# Interface replacements in a minibinder against an eel actinoporin

The target was an actinoporin from Anguilliformes, the eels; the sequence used may represent a single domain of the protein.

Target sequence: MPGTAIASAVIAGTTASIHGGTLLNAITKQSLNAASRSVSIYLSNRSSNILINPQVYTYSGNCFEPPQPTLPKGVAEISFGSTSASSSGAVGVMTYDITEDQRTSLVRLAIMFSVPYNYNNYENWFALGLFDPYQACDESLYDMMYNKDGTFERGKAVGTEIRFQSGKFTLKGTMSPVAKAEMKVEFWDD

The site combined hydrophobic strand residues with a proline-rich loop and was addressed by a minibinder of 64 residues.

Starting binder sequence: MKLIKTVYDLDGKPVLWVYKDDNGRLYLRLEDGEVLQVDEEIVLNFINFYLKRGYTIVDADELQ

Computed backbone of the complex, before any changes:
């Protein structure tokens, strides 16, 4: 009965889809709740540009909620985390292509995040940057944004805002220092 | 403008609307966002992303 299926989904404590996707949404939420390490990234597109072609690379952990394309004034919620059975962090990098006048621009947006498993030797870090559109979203990009210098700003995740500006584009962000971290990022043009 | 597609998330909540005007121009809207005129390539980029996530795409001619 259609009404029974809808009522069951609501009673299950989520507004999960009434289609076959209900189990995927519930599994994502359960993974975040069970994860010993996680980062939830809230991206606000405060620019006049469209962000498309999201890519992710995980150095440690898994992507639970991948980045989604955004329109101007749009938001994206992204999450990464450890599995409940693993000694892993939530560490990696994600990218977007920036489109200007609906054409792929010459700029790629990147966000590096690091919520390490081993807090004895490591701590939470993040970085915000703007790259050549041919920069792959891979281990080399993660390594550059974590260990080297480049067209980005890197900061210890202590709630203090970092900023990176190149041309008319500005990235601003904060990240919390805890094992289940929150990162807030704003992308501006002006 | 005519609504031609709606995208629903895994909770059944609408999250993206696609419109077409009398001249064949396409527009996207998000829940909090402004309506933006876009090329078909942009519409396809959004639709393909949501399809990969298991979101539901409903065409206007399927509303009955």
């Amino acid at each position: 009965m259609p009404g029974t299926a809808i009522a069951s989904a609501v009673i299950a404590g989520t507004t999960a889809s009434i289609h076959g996707g209900t189990l995927l949404n519930a599994i994502t939420k359960q993974s975040l709740n069970a994860a010993s390490r996680s980062v939830s990234i809230y991206l606000s597109n405060r620019s006049s540009n469209i962000l498309i072609n999201p890519q992710v690379y995980t150095y440690s952990g898994n992507c639970f909620e991948p980045p989604q394309p955004t329109l101007p004034k749009g938001v994206a919620e992204i999450s990464f985390g450890s599995t409940s059975a693993s000694s892993s962090g939530a560490v990696g990098v994600m990218t977007y292509d920036i489109t200007e006048d609906q054409r792929t621009s010459l700029v790629r947006l990147a966000i590096m995040f690091s919520v390490p498993y081993n807090y004895n030797n490591y701590e939470n870090w993040f970085a915000l940057g703007l790259f050549d559109p041919y920069q792959a979203c891979d281990e080399s990009l993660y390594d550059m944004m974590y260990n080297k210098d480049g067209t980005f700003e890197r900061g210890k995740a202590v709630g203090t805002e970092i900023r990176f500006q190149s041309g008319k584009f500005t990235l601003k962000g904060t990240m919390s220092p805890v094992a289940k971290a929150e990162m807030k990022v704003e992308f501006w043009d002006d | 403008m005519k609504l031609i597609k709606t995208v629903y998330d895994l909770d059944g909540k609408p999250v993206l609307w696609v419109y077409k005007d009398d001249n064949g121009r396409l527009y996207l809207r998000l829940e909090d966002g402004e309506v933006l005129q876009v090329d078909e390539e942009i519409v396809l980029n959004f639709i393909n992303f949501y399809l990969k996530r298991g979101y539901t795409i409903v065409d206007a001619d399927e509303l009955q």

In the starting complex, binder helix 1 lay across target I50, I52 and the stretch from E65 to L71, presenting I42, N45, F46, F49 and R53. Binder strand 3 met target L71, and the following binder loop ran past target P72, Q102 and R103. All structures and binding outcomes described here were computed predictions, and none was measured. Each variant was made from the running best, initially the starting design, and compared with it. Replacements always refer to the binder.

## L10F

The loop replacement L10F left predicted affinity about the same. Leucine had only grazed target L24, whereas phenylalanine lay against target G21 and N25 in a shifted pose. The larger ring thus found some surface, but a glycine and a polar amide probably offered it little hydrophobic burial. The replacement was not kept.

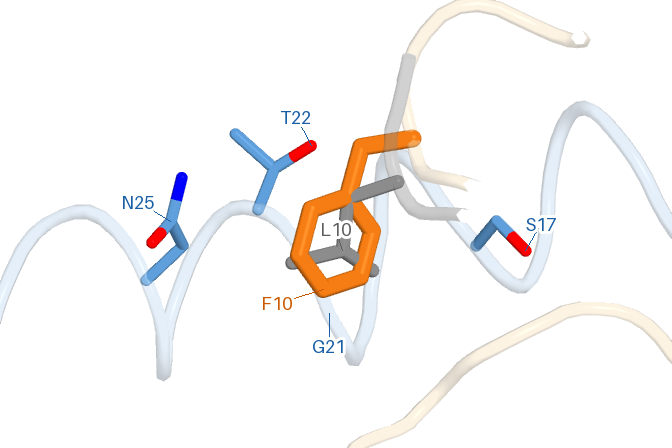
Close-up of L10F with the old binder laid onto the new pose, showing the old side chain in gray, the new one in orange, and target S17, G21, T22 and N25 in blue. Each close-up shows one of several predicted models, with close polar atoms joined by dashes; the description keeps to bonds found in a majority of the models.

## L10K

L10K was predicted neither to strengthen nor to weaken binding appreciably. Lysine made only glancing contact with target G21, T22 and L24, much as leucine had with L24. The pose shifted and binder E34 gained a salt bridge to target K73, without net benefit. Tolerance of both an aromatic and a charged side chain suggested that binder position 10 was peripheral, and leucine was retained.

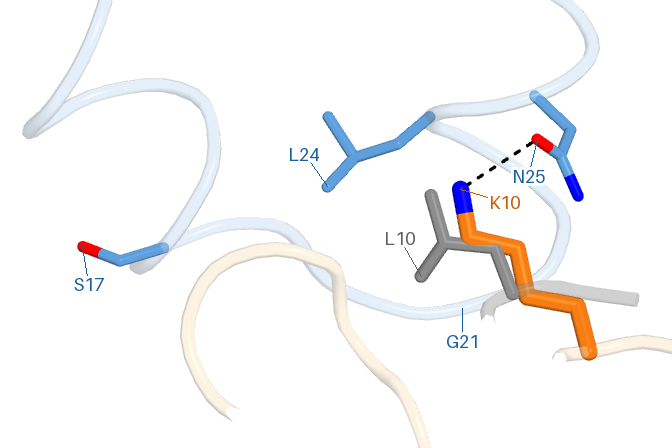
Close-up of L10K with target S17, G21, L24 and N25.

## L30M+F46L

The variant L30M+F46L was predicted to impair binding. In the running best, binder L30 on strand 3 rested on target L71, while binder F46 on helix 1 sat among target I50, I52, P69, T70 and L71. The variant could not be placed reliably, so its contacts were unknown. A leucine may have been too small to fill the hydrophobic patch occupied by the ring, although the methionine could also have contributed. Neither replacement was kept.

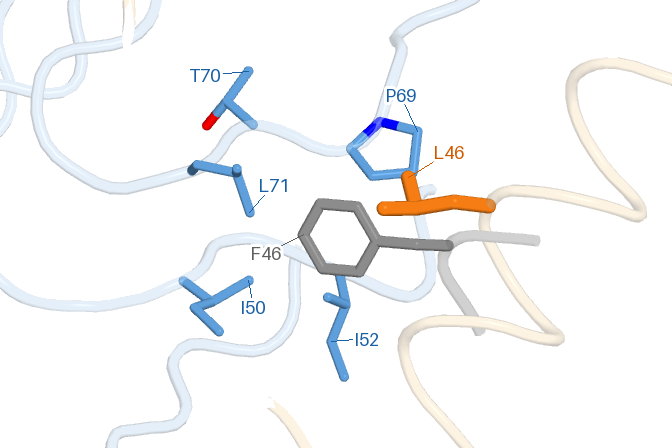
Close-up of F46L with target I50, I52, P69, T70 and L71.

## I42H+R53N

With I42H+R53N, both on helix 1, predicted affinity decreased sharply. Binder I42 had lain against target I50 and Q102, and binder R53 had formed a salt bridge with target E65 while leaning on P66. No trustworthy pose emerged for the variant. Histidine is more polar than isoleucine and differently shaped, and asparagine has neither the charge nor the reach of arginine, so either change might have loosened the helix from the target. The starting design remained the running best.

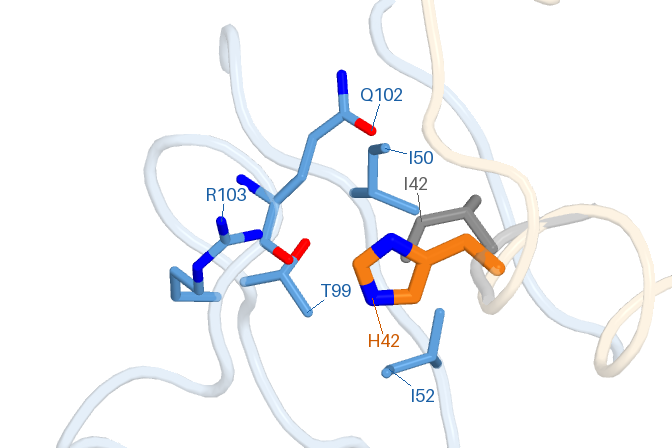
Close-up of I42H, with the variant laid onto the earlier design's pose, showing target I50, I52, T99, Q102 and R103.

## D11H+L28K

D11H+L28K was predicted to destabilize the complex greatly. Binder D11, in a loop, had scarcely reached target N25, whereas binder L28 on strand 3 had made a hydrophobic contact with target L71. The arrangement of the variant on the target was uncertain. Placing a charged lysine at a leucine-to-leucine contact seemed the likelier cause, but the replacements were not tested separately. Both were discarded.

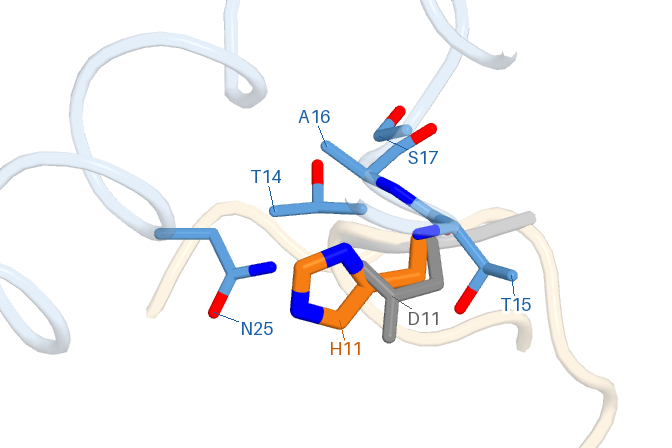
Close-up of D11H, with the variant laid onto the earlier design's pose, showing target T14, T15, A16, S17 and N25.

## L30D

The strand 3 replacement L30D was predicted to improve binding. Aspartate stayed against target L71, as leucine had, while the pose shifted and binder E34 gained a backbone-to-backbone hydrogen bond with target P72. A carboxylate is not an obvious partner for leucine, so the local contact did not explain the result. The shorter side chain may have let the neighboring binder loop settle differently against the target. This variant became the running best.

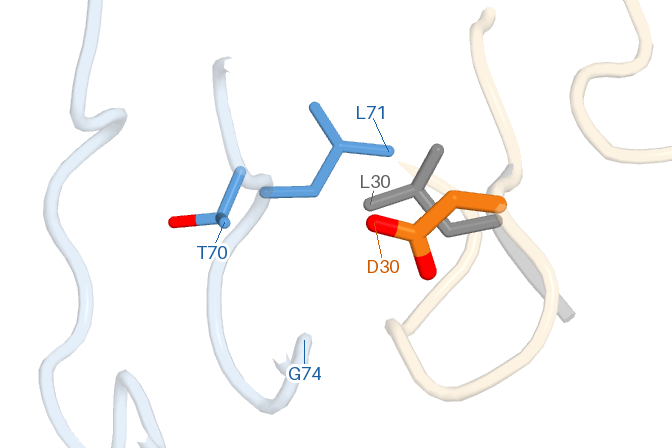
Close-up of L30D, with the old binder laid onto the new pose, showing target T70, L71 and G74.

## L36Q+D39P

The loop replacements L36Q+D39P were predicted to weaken binding severely. Binder L36 had contacted target I50 and P72, but glutamine kept only P72. Binder D39 had made a backbone hydrogen bond to target Q102 and a salt bridge with R103; proline made neither and simply rested against Q102. In the shifted pose, binder V38 also lost target Q102, although binder F46 gained contact with target I52.

Proline lacks a backbone amide hydrogen and restricts the chain, which could have disturbed the pairing with target Q102. Reduced hydrophobic cover of target I50 was also a plausible cause. The variant was set aside.

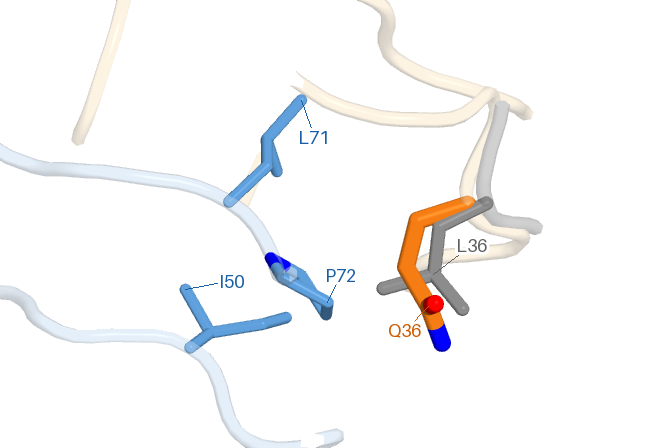
Close-up of L36Q with target I50, L71 and P72.

## L36F+R53V

Predicted affinity was essentially unchanged by L36F+R53V. Phenylalanine preserved the contacts of binder L36 with target I50 and P72. Valine gave up the salt bridge from binder R53 to target E65 and only brushed P66. As the pose moved, binder L10 gained a backbone hydrogen bond with target G21 and binder D39 settled against target Q102, while binder E34 lost its bond to target P72. Gains and losses may have cancelled, so neither replacement could be called neutral on its own. The running best still carried only L30D.

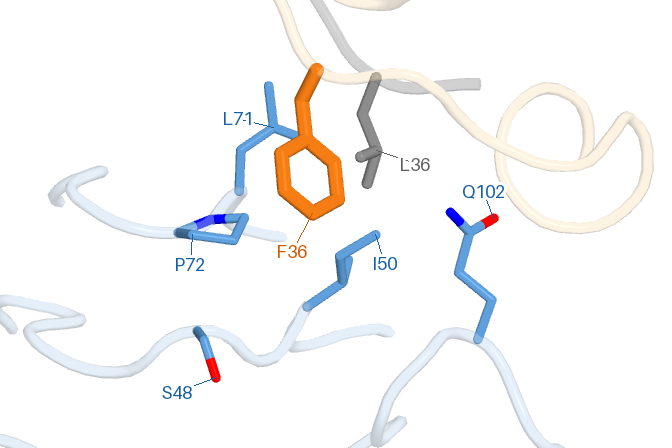
Close-up of L36F with target S48, I50, L71, P72 and Q102.

## G33M

G33M was predicted to impair binding markedly. This binder loop glycine had sat at the fringe of target P72, K73 and G74, and methionine found no consistent contact. The pose shifted: binder E34 lost its backbone bond to target P72 and its contact with K73, and binder D39 lost its backbone bond to target Q102. A new hydrogen bond from binder N45 to the backbone of target N53 did not compensate. Glycine permits backbone angles that other residues disfavor, so its role was probably to shape the loop. It was retained.

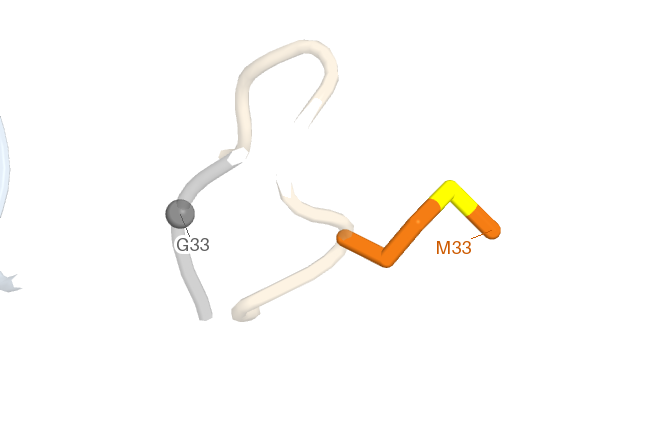
Close-up of G33M, with the old binder laid onto the new pose and no target residue near enough to be drawn.

## F49D

The helix 1 replacement F49D was predicted to destabilize the complex. The phenyl ring had spanned target P54, P67, Q68 and P69, whereas aspartate reached only P69. In the altered pose, binder R53 gained a hydrogen bond to the backbone of target P66 and a contact with Q68, while binder E34 lost its bond to target P72. Proline rings pair well with aromatic faces, and a short, charged side chain probably covered them poorly. The replacement was not carried forward.

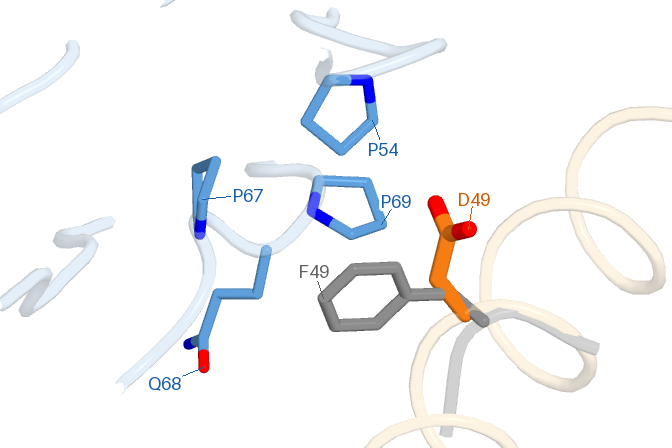
Close-up of F49D with target P54, P67, Q68 and P69.

## D39V

With the loop replacement D39V, predicted affinity increased. The pose shifted, and valine kept the backbone hydrogen bond to target Q102 but gave up the salt bridge with target R103. That charge pair was evidently dispensable, which suggested that its loss was not the main problem in L36Q+D39P. No new contact accounted for the gain, though a β-branched residue may have favored a backbone shape suited to the hydrogen bond. The running best became L30D+D39V.

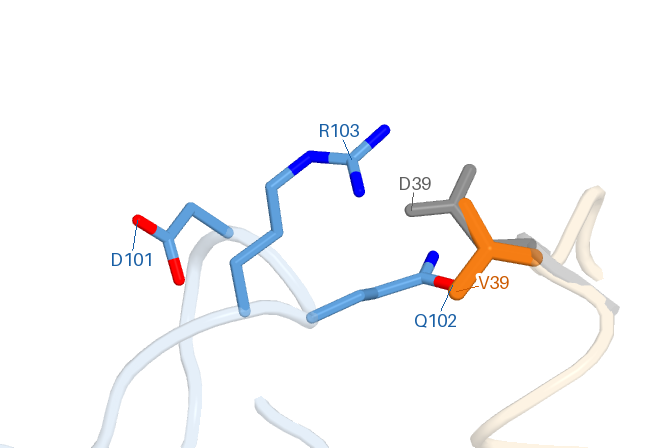
Close-up of D39V with target D101, Q102 and R103.

## N45W+F49W

N45W+F49W, on successive turns of helix 1, was predicted to strengthen binding. Binder N45 had contacted only target I52. W45 extended over target A7, S8, A9, I52, N53 and P54 and formed a hydrogen bond to the backbone of A7. Binder W49 kept the contacts of phenylalanine with target P67, Q68 and P69, exchanged P54 for P66, and added a hydrogen bond to the backbone of P67.

The accompanying shift brought binder E41 against target I6 and S8, and binder V39 against target Q102. Binder D32 lost contact with target V75, and binder E34 lost its bond to target P72, which was therefore not essential. Indole combines a broad ring with a hydrogen bond donor, which plausibly suited a surface of prolines, small residues and accessible backbone. The contribution of each tryptophan was not isolated, and both joined the running best.

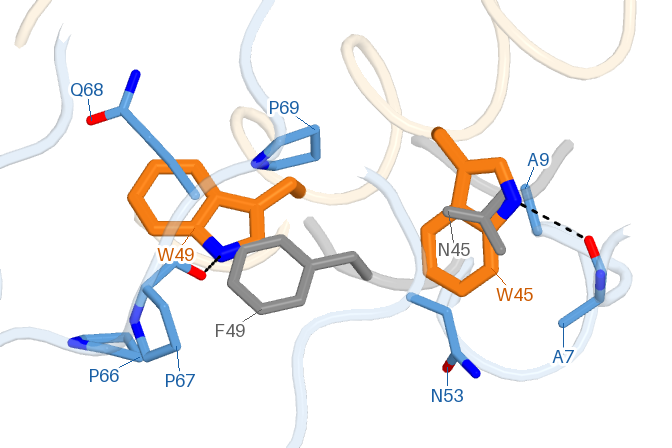
Close-up of N45W+F49W with target A7, A9, N53, P66, P67, Q68 and P69.

## F46T+G54Y

For F46T+G54Y, predicted affinity decreased steeply. Binder F46 had occupied the patch formed by target I50, P69, T70 and L71, while binder G54, in the loop after helix 1, had only skimmed target G21. The variant yielded no dependable pose. Threonine would probably leave the patch underfilled, consistent with the result for L30M+F46L, but replacing a glycine at the end of a helix could also have strained the binder. Neither replacement was adopted.

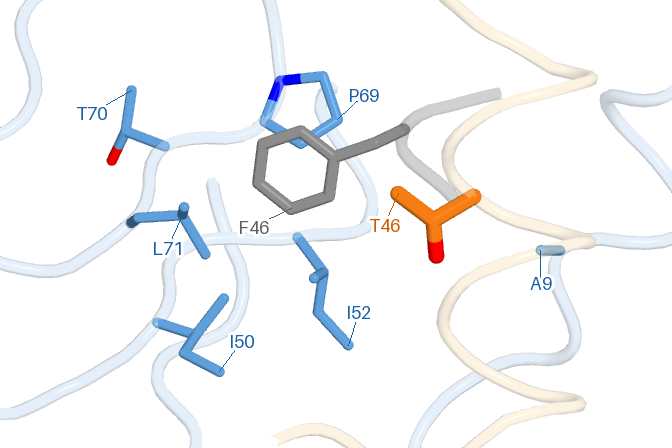
Close-up of F46T, with the variant laid onto the earlier design's pose, showing target A9, I50, I52, P69, T70 and L71.

## R53I

R53I was predicted to weaken binding. Isoleucine maintained the contact with target P66 but could not form the salt bridge with E65. The pose shifted, and although binder W49 gained target P54, binder E41 lost its contacts with target I6 and S8 and its hydrogen bond to the backbone of A9. Arginine may have helped hold the helix in register. Because L36F+R53V had lost the same salt bridge without a net penalty, its value probably depended on the rest of the interface. The running best was unchanged.

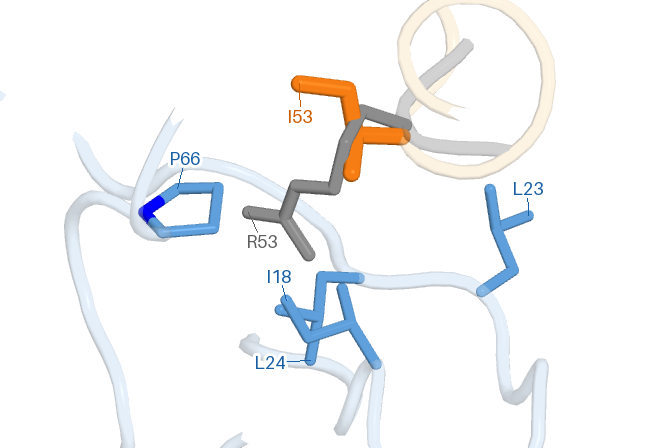
Close-up of R53I, with the old binder laid onto the new pose, showing target I18, L23, L24 and P66.

## N48F+R53L

The helix 1 pair N48F+R53L was predicted to impair binding. Binder N48 had hydrogen-bonded to the backbone of target A9 and lain against G13; phenylalanine contacted target T14 instead. Leucine at binder position 53 kept target P66 but lost the salt bridge with E65. In the shifted pose, binder D32 and W49 gained target V75 and P54, respectively, while binder V39 no longer rested against target Q102 and binder E41 left target I6 and S8. The resemblance to R53I suggested a shared cause, leaving the effect of N48F unresolved. The variant was not kept.

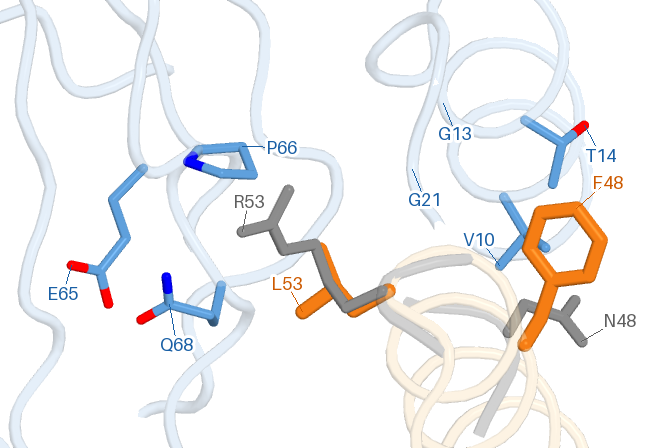
Close-up of N48F+R53L with target V10, G13, T14, G21, E65, P66 and Q68.

## L30D+D39V+N45W+F49W

The best design overall carried L30D+D39V+N45W+F49W. Its predicted affinity was far higher than that of the starting design, and its interface was modelled with confidence.

Final binder sequence: MKLIKTVYDLDGKPVLWVYKDDNGRLYLRDEDGEVLQVVEEIVLWFINWYLKRGYTIVDADELQ

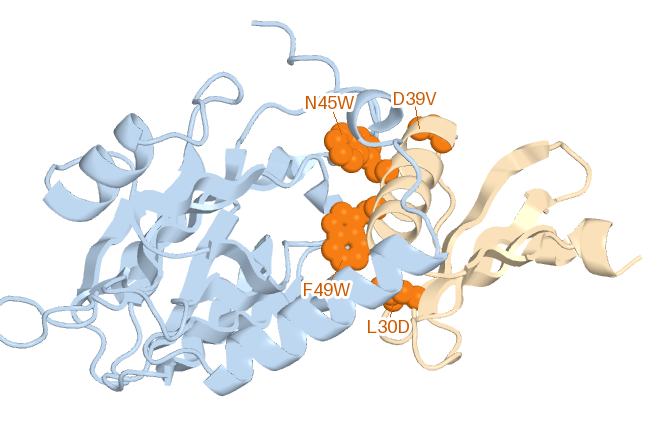
The whole final complex, with the target in pale blue, the binder in pale orange and the side chains that differ from the start as orange spheres.

The predictions favored an aromatic face on binder helix 1: F46 in the patch between target I50 and L71, and the pair W45 and W49 covering the target's N-terminal segment and proline-rich loop while bonding to their backbones. Binder I42 added hydrophobic contact with target I50 and I52. Polar residues bordered this face, with binder E41 and N48 bonded to the backbone of target A9 and binder R53 paired with target E65.

Outside the helix, the favored binder had hydrophobic residues at positions 28 and 36, aspartate rather than leucine at 30, glycine at 33, and valine at 39 with its backbone bond to target Q102 intact. Binder position 10 tolerated both alternatives tried.

Among single binder replacements, the predictions argued against methionine in place of G33, a small acidic residue at 49 and, with both tryptophans present, isoleucine in place of R53. Less directly, through paired replacements, they disfavored shrinking F46, placing polar or charged residues at 28, 36 or 42, and introducing proline at 39.